Engineer: The target is the bacterial UPF0102 protein DFR74_101721, and the site spans a helix, the loop after it and a strand. The binder is a nanobody.

Target sequence: MGDARRVADKQALGAYGEELAARYLVAAGMEIVARNWRCRYGELDLIARTSDTTAFVEVKTRTGFGFGTPAEAVTFAKQQRIRRLALLWLAEQDGPWRRIRFDVVSVLIIRGRQPEVRHLEAVF

Starting nanobody: QWQLVESGGGLVQAGGSLRLSCTASGFGSEFAMMGWYRQTAGNEREWVAFITIDGITKYADSVKGRFTISRDNAKNTVYLQMNSLKPEDTAVYYCATQDIDYGGEVSWGQGTPVTVSS

Co-folded model of the target and the binder:
């Protein structure tokens, strides 16, 4: 019971963090073109774009000031997976090509405080 | 960065055919996409077609059914077979590549002129 509730709470928190990230990107002038885009090889969290750039955005949601937790870090293995997924998504799109960018949005949610959203452009 | 060398442009009568080729050399990854754009004077470059290293192809509506993009991975070469050419296909044709491992920049060839006379 407690473990199932903890898993559900984490999933709801992740979805809330993604919603906050999406709103932040829209307020920054970007269009969200896909959320939770899935294929058999994995999932991309958010795909956003401007007139000249497509950004593949990994959303990292956290609820504390955990020690040594680099909210921005994406392992090399995850970076390569995201790049492969990005190519698969791009192959479904018609041209013209936009510049490609891989971003992180870090969302810190602490009870009693306003959420903190940090957008880190072109981190890999 | 890719270095791109185009060839195959020229003058052709409406209804005719041309085959453009683009040979790529330099640093790249298996994720590279190669394609063709075209440009008329005073206009932005217009996307024509692309092909992925795995052979997935896409075409602009204006050329669909008339143009075929293909690649020879052993020669690192991409081809654009242009059939049923119309005067409105007259443009400078640019080979392009985008390699997402290298910051998502588009690399361009020098362009090869195509003129379709009526």
């Amino acid at each position: 019971m407690g473990d199932a509730r903890r898993v559900a709470d984490k999933q709801a928190l992740g979805a809330y963090g993604e919603e906050l990230a999406a709103r932040y990107l829209v307020a920054a002038g970007m269009e969200i073109v896909a959320r939770n885009w899935r294929c058999r090889y994995g999932e991309l969290d958010l795909i956003a774009r401007t007139s000249d750039t497509t950004a593949f955005v990994e959303v990292k949601t956290r609820t504390g000031f955990g020690f040594g937790t680099p909210a921005e870090a994406v392992t090399f293995a995850k970076q390569q997976r995201i790049r492969r997924l990005a190519l698969l998504w791009l192959a479904e799109q018609d041209g013209p090509w936009r510049r490609i960018r891989f971003d992180v949005v870090s969302v810190l949610i602490i009870r009693g405080r306003q959420p903190e959203v940090r957008h880190l452009e072109a981190v890999f | 960065q890719w270095q791109l060398v185009e060839s195959g442009g020229g003058l052709v009568q409406a209804g005719g055919s041309l085959r453009l080729s683009c040979t790529a050399s330099g640093f790249g990854s298996e994720f590279a996409m190669m394609g063709w754009y075209r440009q008329t004077a005073g206009n932005e470059r217009e996307w024509v077609a692309f092909i992925t290293i795995d052979g997935i192809t896409k075409y602009a509506d204006s050329v669909k059914g008339r143009f075929t993009i293909s690649r020879d991975n052993a020669k690192n070469t991409v081809y654009l077979q242009m059939n049923s050419l119309k005067p409105e296909d007259t443009a400078v044709y640019y080979c392009a590549t985008q390699d997402i491992d290298y910051g998502g920049e588009v690399s361009w060839g020098q362009g090869t002129p195509v003129t379709v006379s009526s």

How do they meet?

Analyst: Every structure and binding effect here is a computer prediction, not a measurement. Numbering runs sequentially along each chain, without an antibody scheme. The target's helix presents Arg83, Leu87, Leu90 and Ala91, its loop Asp94, Pro96 and Trp97, and its strand Arg99, Ile100 and Phe102. The binder meets them with all three CDRs and framework residues Tyr37 and Trp47. Each mutant is compared with the template, the best design so far.

Engineer: Binder Gly35, in CDR1, only grazes target Trp97. What does G35L do?

Analyst: It is predicted to impair binding, so glycine stays. The mutant has no reliable modelled pose, but there may be too little room for leucine beside the tryptophan.

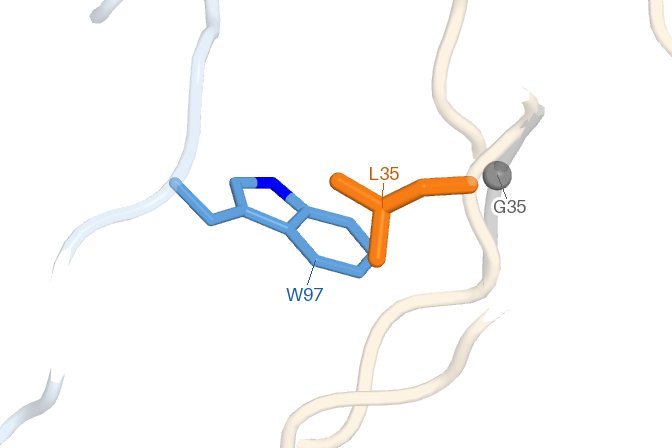
G35L is overlaid on the template's pose near target Trp97, with the old residue gray, the new one orange and the target blue. Only one of the repeated predictions is pictured each time, with dashes for its possible hydrogen bonds; a bond that most other predictions lack is treated as absent in the text.

Engineer: Also in CDR1, Phe31 rests on target Arg84 and Leu87, and Met33 on target Leu87, Leu90 and Trp97. What about F31V+M33W?

Analyst: The pair is expected to reduce affinity sharply and is dropped. Its placement is uncertain. Valine may cover too little of the helix, or tryptophan may crowd it.

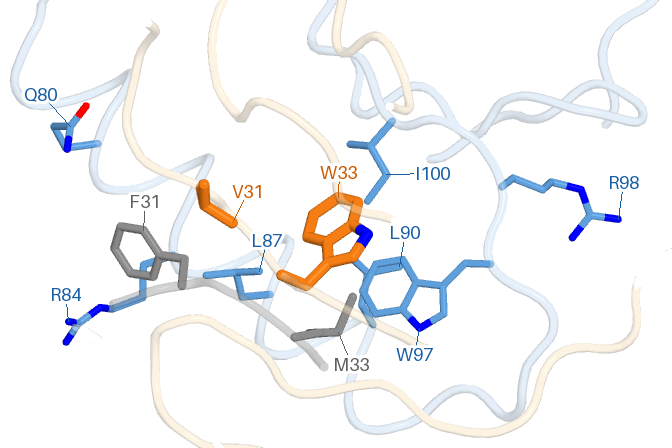
F31V+M33W is shown with target Arg84, Leu87, Leu90 and Trp97.

Engineer: Gln98 in CDR3 touches target Trp97 and Ile100 and hydrogen-bonds to the backbone of target Arg98. How does Q98M fare?

Analyst: By the model, it is less likely to bind, and glutamine remains. No dependable pose emerges. Methionine is similar in size but lacks the amide, so losing that hydrogen bond is a plausible cause.

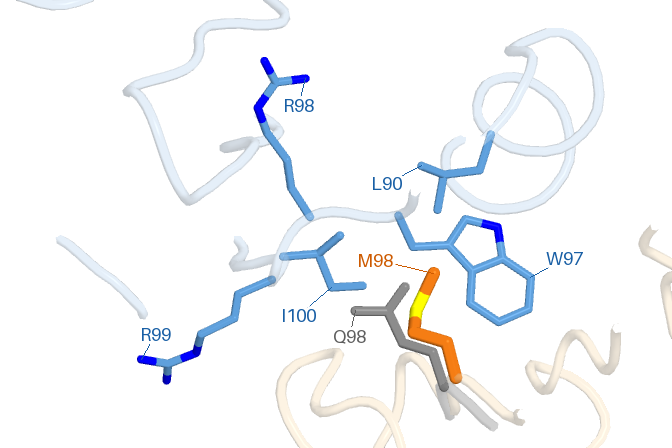
Q98M appears beside target Trp97, Arg98 and Ile100.

Engineer: Lys58 in CDR2 touches target Glu92, hydrogen-bonds to its backbone and forms a salt bridge with target Asp94. What happens with K58R?

Analyst: It is predicted to improve binding and becomes the template. Arg58 keeps the salt bridge and trades the Glu92 contacts for packing against target Ala91. Its broad, flat guanidinium group probably lets it pair with the acid while lying against the end of the helix.

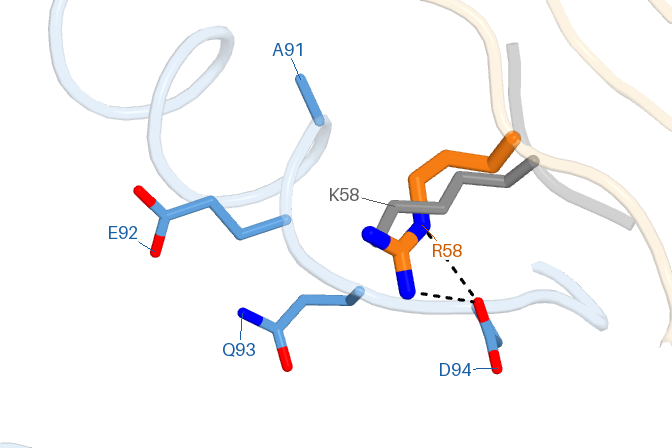
K58R is shown with target Ala91, Glu92 and Asp94.

Engineer: Phe50 in CDR2 lies against target Ala91 and Trp97, while binder Gln98 holds target Trp97 and the Arg98 backbone. And F50Y+Q98Y?

Analyst: That mutant is far less likely to bind, by the model, and is set aside. Tyr50 hydrogen-bonds to the target backbone at Leu90, Ala91 and Gln93, while Tyr98 keeps the Arg98 bond and reaches target Leu90. However, binder Trp47 loses target Pro96, and binder Val106 loses target Trp97. The larger side chains may make their contacts at their neighbours' expense.

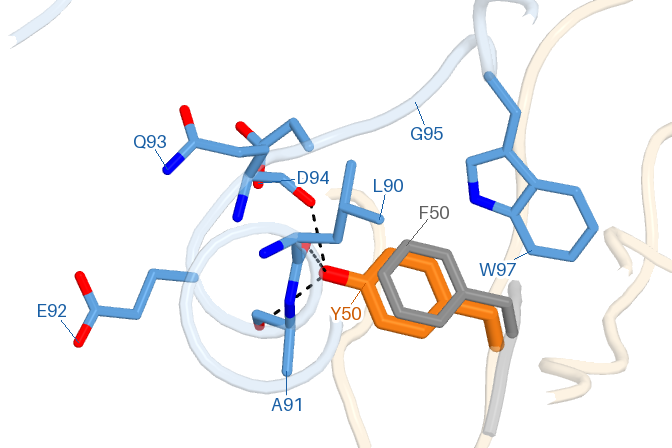
F50Y is drawn among target Leu90, Ala91, Gln93 and Trp97.

Engineer: Binder Met33 touches target Leu87, Leu90 and Trp97, and Asp101 in CDR3 has a salt bridge with target Arg83. What does M33R+D101S give?

Analyst: It is expected to enhance affinity, so both mutations enter the template. Arg33 still packs against Leu90 and Trp97, Ser101 only brushes Arg83, and binder Ile100 gains target Leu90. Arginine often sits well against aromatic rings, and serine may let CDR3 settle closer, but neither can be credited alone.

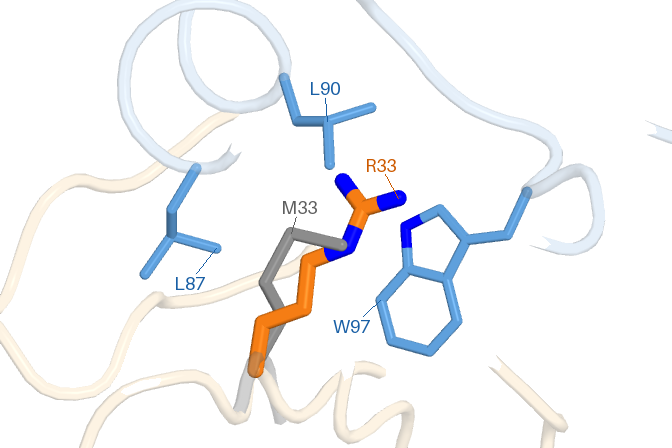
M33R is shown with target Leu87, Leu90 and Trp97.

Engineer: In CDR3, Ala96 skims target Trp97, and Gln98 contacts that residue and the target's Arg98 backbone. How about A96M+Q98D?

Analyst: This is predicted to impair binding severely, leaving the template unchanged. The model cannot place it with confidence. Aspartate is shorter than glutamine and lacks its hydrogen-bond donor, while methionine may overfill the space by Trp97.

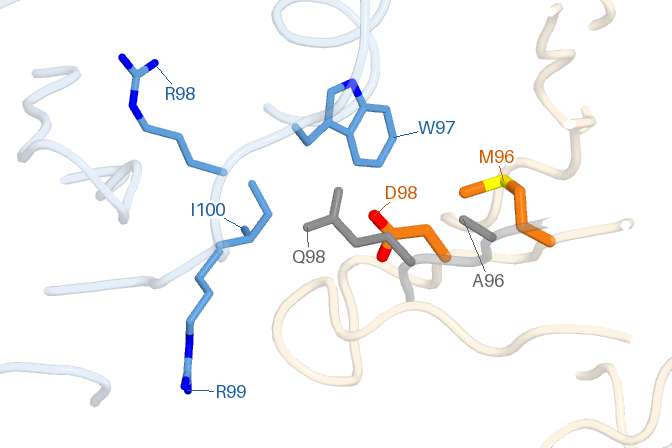
A96M+Q98D appears with target Trp97, Arg98, Arg99 and Ile100.

Engineer: Ile56 in CDR2 touches target Ala91. Ile100 in CDR3 meets the target's Leu87, Leu90, Ile100 and Phe102. What comes of I56Y+I100W?

Analyst: By the model, this mutant is more likely to bind, and it is the new template. Tyr56 stays on Ala91. Trp100 keeps the hydrophobic contacts and adds packing and hydrogen bonds with target Arg83. Binder Thr52, Ala96 and Gln98 also pick up target Ala91, Trp97 and Ile100, respectively. The indole may fill the patch between helix and strand more fully, though Tyr56 could contribute too.

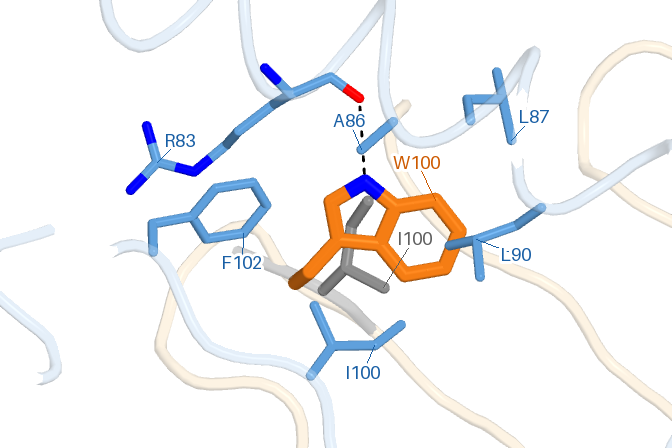
I100W is shown with target Arg83, Leu87, Leu90, Ile100 and Phe102.

Engineer: Binder Arg33 lies on target Leu90 and Trp97, and Trp100 covers that hydrophobic patch. What about R33W+W100N?

Analyst: The combination is expected to reduce affinity greatly and is discarded. Without a trustworthy pose, the reason is conjecture: asparagine is small and polar for such a greasy surface, and tryptophan may be too bulky at position 33.

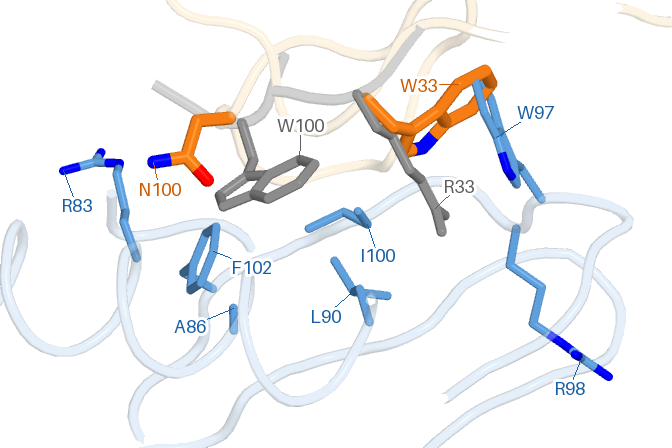
R33W+W100N is overlaid on the template's pose near target Arg83, Leu90, Trp97 and Phe102.

Engineer: Thr52 in CDR2 touches target Leu87 and Ala91, and Gly104 in CDR3 shares a backbone hydrogen bond with target Ile100. How does T52R+G104A do?

Analyst: It is much less likely to bind, by the model, so neither mutation is kept. Its geometry is unresolved. Arginine may not fit against the helix, or alanine may disfavour the backbone shape needed to pair with the strand.

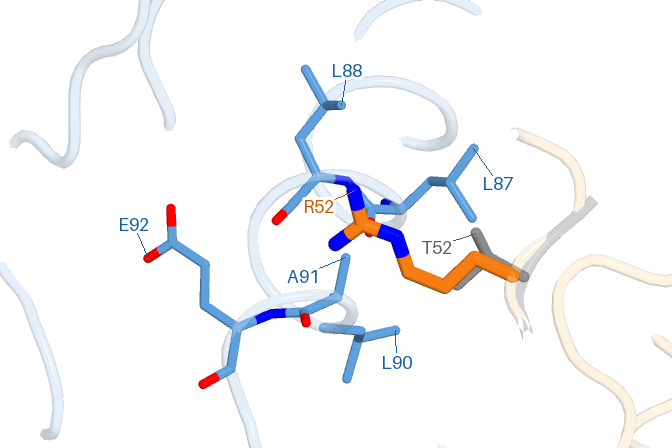
T52R is overlaid on the template's pose beside target Leu87 and Ala91.

Engineer: Binder Arg58 touches target Ala91 and pairs with Asp94, while Glu105 in CDR3 pairs with target Arg99. What does R58Y+E105Y do?

Analyst: It is predicted to impair binding strongly, and the template stands. The pose shifts: Tyr58 sits on target Leu88 and Ala91, Tyr105 hydrogen-bonds to Arg99, and binder Phe31 loses target Gln80, Arg83 and Arg84. The neutral rings probably cannot make up for the lost salt bridges.

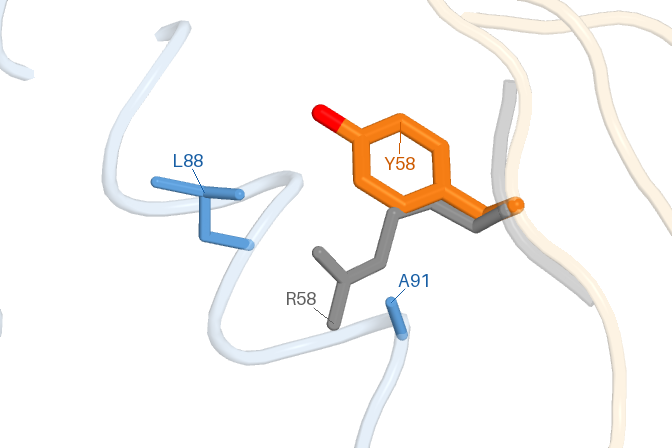
R58Y is shown with target Leu88 and Ala91, with the template overlaid on the mutant's pose.

Engineer: Asp54 in CDR2 rests on target Leu87, and binder Ser101 now hydrogen-bonds through its backbone to target Arg83. And D54G+S101D?

Analyst: Affinity is expected to be greatly reduced, so the pair is dropped. Asp101 restores the salt bridge with Arg83, but Gly54 makes no lasting contact and binder Trp47 loses target Pro96. Lost packing or a floppier CDR2 may be responsible, or aspartate may suit position 101 less well despite its charge.

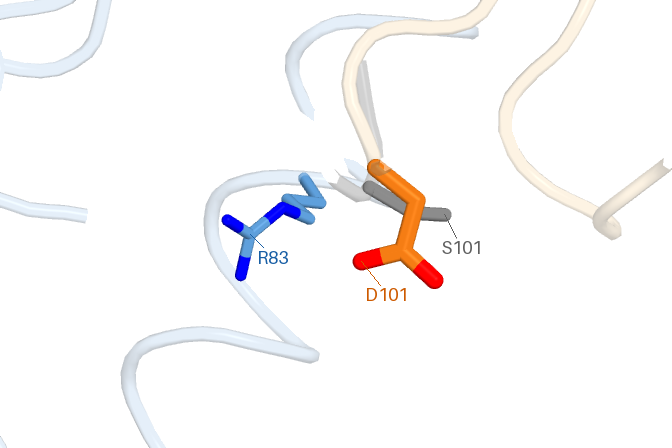
S101D is drawn next to target Arg83.

Engineer: Binder Trp100 contacts target Arg83, Leu87, Leu90, Ile100 and Phe102. What about W100L?

Analyst: Binding is predicted to be about the same, and the template keeps tryptophan. Leu100 covers the same hydrophobic residues, adds target Ala86 and still bonds to Arg83 through its own backbone. The indole's hydrogen bond to the target backbone is gone, suggesting that nonpolar coverage matters more.

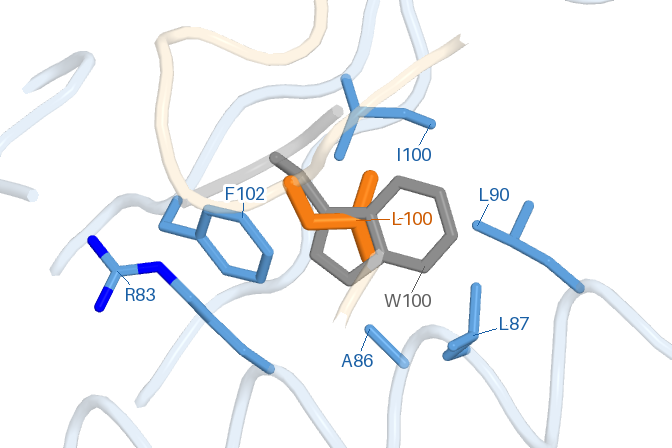
W100L is shown with target Arg83, Ala86, Leu87, Leu90 and Phe102.

Engineer: Ala32 in CDR1 hardly reaches target Leu87, and binder Arg58 engages target Ala91 and Asp94. How does A32V+R58E fare?

Analyst: The model makes it far less likely to bind, and it is not retained. Val32 finds no stable contact, while Glu58 merely grazes Ala91 and has no salt bridge. A negative charge near Asp94 is the likelier problem, although valine's effect is not isolated.

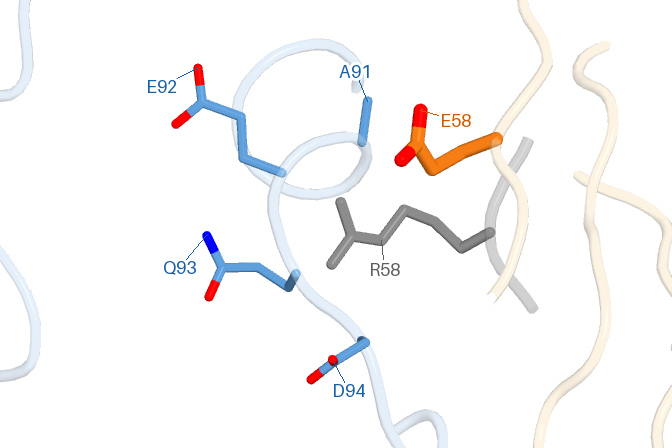
R58E appears with target Ala91, Glu92 and Asp94.

Engineer: Binder Arg33 packs against target Leu90 and Trp97, and Ser101 has its backbone bond to target Arg83. What happens with R33M+S101L?

Analyst: It is predicted to impair binding substantially, so arginine and serine stay. Met33 touches target Trp97 and Ile100, and Leu101 has no consistent partner. CDR3 gains contacts along the target's strand, but binder Phe31 loses target Gln80, Arg83 and Arg84. Giving up the helix for the strand appears to be a poor exchange.

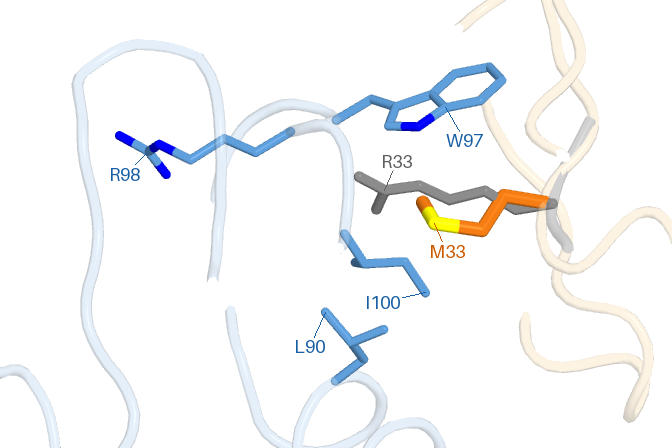
R33M is shown with target Leu90, Trp97 and Ile100, with the template overlaid on the mutant's pose.

Engineer: Binder Phe50 now sits against target Gln93 and Trp97. What does F50I give?

Analyst: This mutation alone is expected to reduce affinity sharply, and phenylalanine remains. Ile50 keeps only Trp97. Binder Arg58 gains contacts at the helix end, but binder Trp47 loses target Gly95 and Pro96, and Thr52 loses target Ala91. The flat phenyl ring probably helps seat its neighbours against the target.

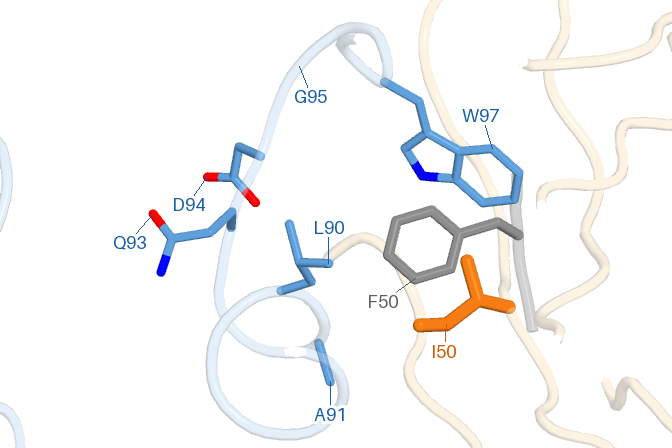
F50I is drawn with target Ala91, Gln93, Gly95 and Trp97.

Engineer: Gly55 in CDR2 has no regular target contact, while binder Trp100 holds target Arg83 and the hydrophobic patch. What about G55D+W100L?

Analyst: By the model, it is about as likely to bind as the template, which stays. Asp55 also finds no lasting partner. Leu100 again covers the patch, though binder Ser101 loses its bond to Arg83. Since W100L alone fares similarly, position 55 seems to tolerate aspartate.

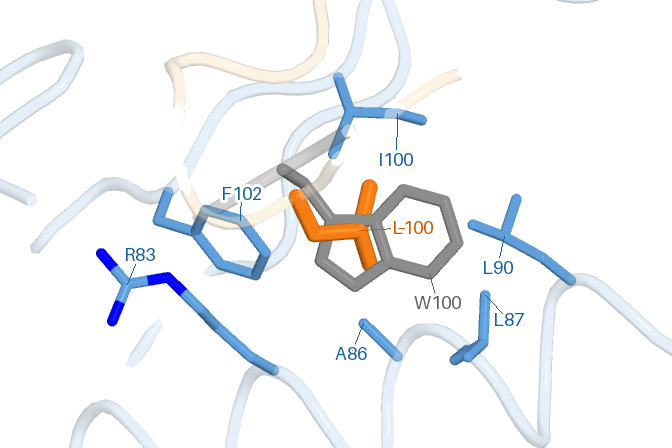
W100L appears among target Arg83, Ala86, Leu87, Leu90, Ile100 and Phe102.

Engineer: Which design ranks highest overall?

Analyst: The one carrying M33R+I56Y+K58R+I100W+D101S. Together these mutations are predicted to improve binding greatly over the start, and the interface is modelled with confidence.

Its sequence: QWQLVESGGGLVQAGGSLRLSCTASGFGSEFARMGWYRQTAGNEREWVAFITIDGYTRYADSVKGRFTISRDNAKNTVYLQMNSLKPEDTAVYYCATQDWSYGGEVSWGQGTPVTVSS

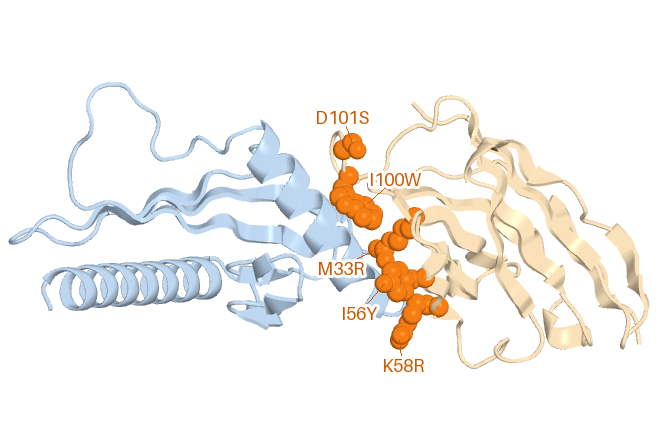
The whole final complex is shown with the target pale blue, the binder pale orange and the side chains that differ from the start as orange spheres.

Engineer: What does this target want from a binder?

Analyst: The predictions favor a close fit around target Trp97, supplied by binder Arg33, Tyr37, Phe50, Ala96, Gln98 and Val106, with Trp47 on the adjoining loop. Single mutations support a phenyl ring at binder position 50, an amide at 98 to bond with the target backbone, and glycine over leucine at 35.

They also favor a large hydrophobic side chain, tryptophan or leucine, at binder position 100, and arginine at 58 facing target Asp94. Binder Glu105 opposite target Arg99, Phe31, Thr52 and Tyr56 along the helix, and Arg33 with Ser101 belong to the preferred arrangement too, though their evidence comes from paired mutations.

The predictions disfavor extra bulk around target Trp97, an acid facing target Asp94, and new polar contacts that come at the cost of packing on the helix or loop.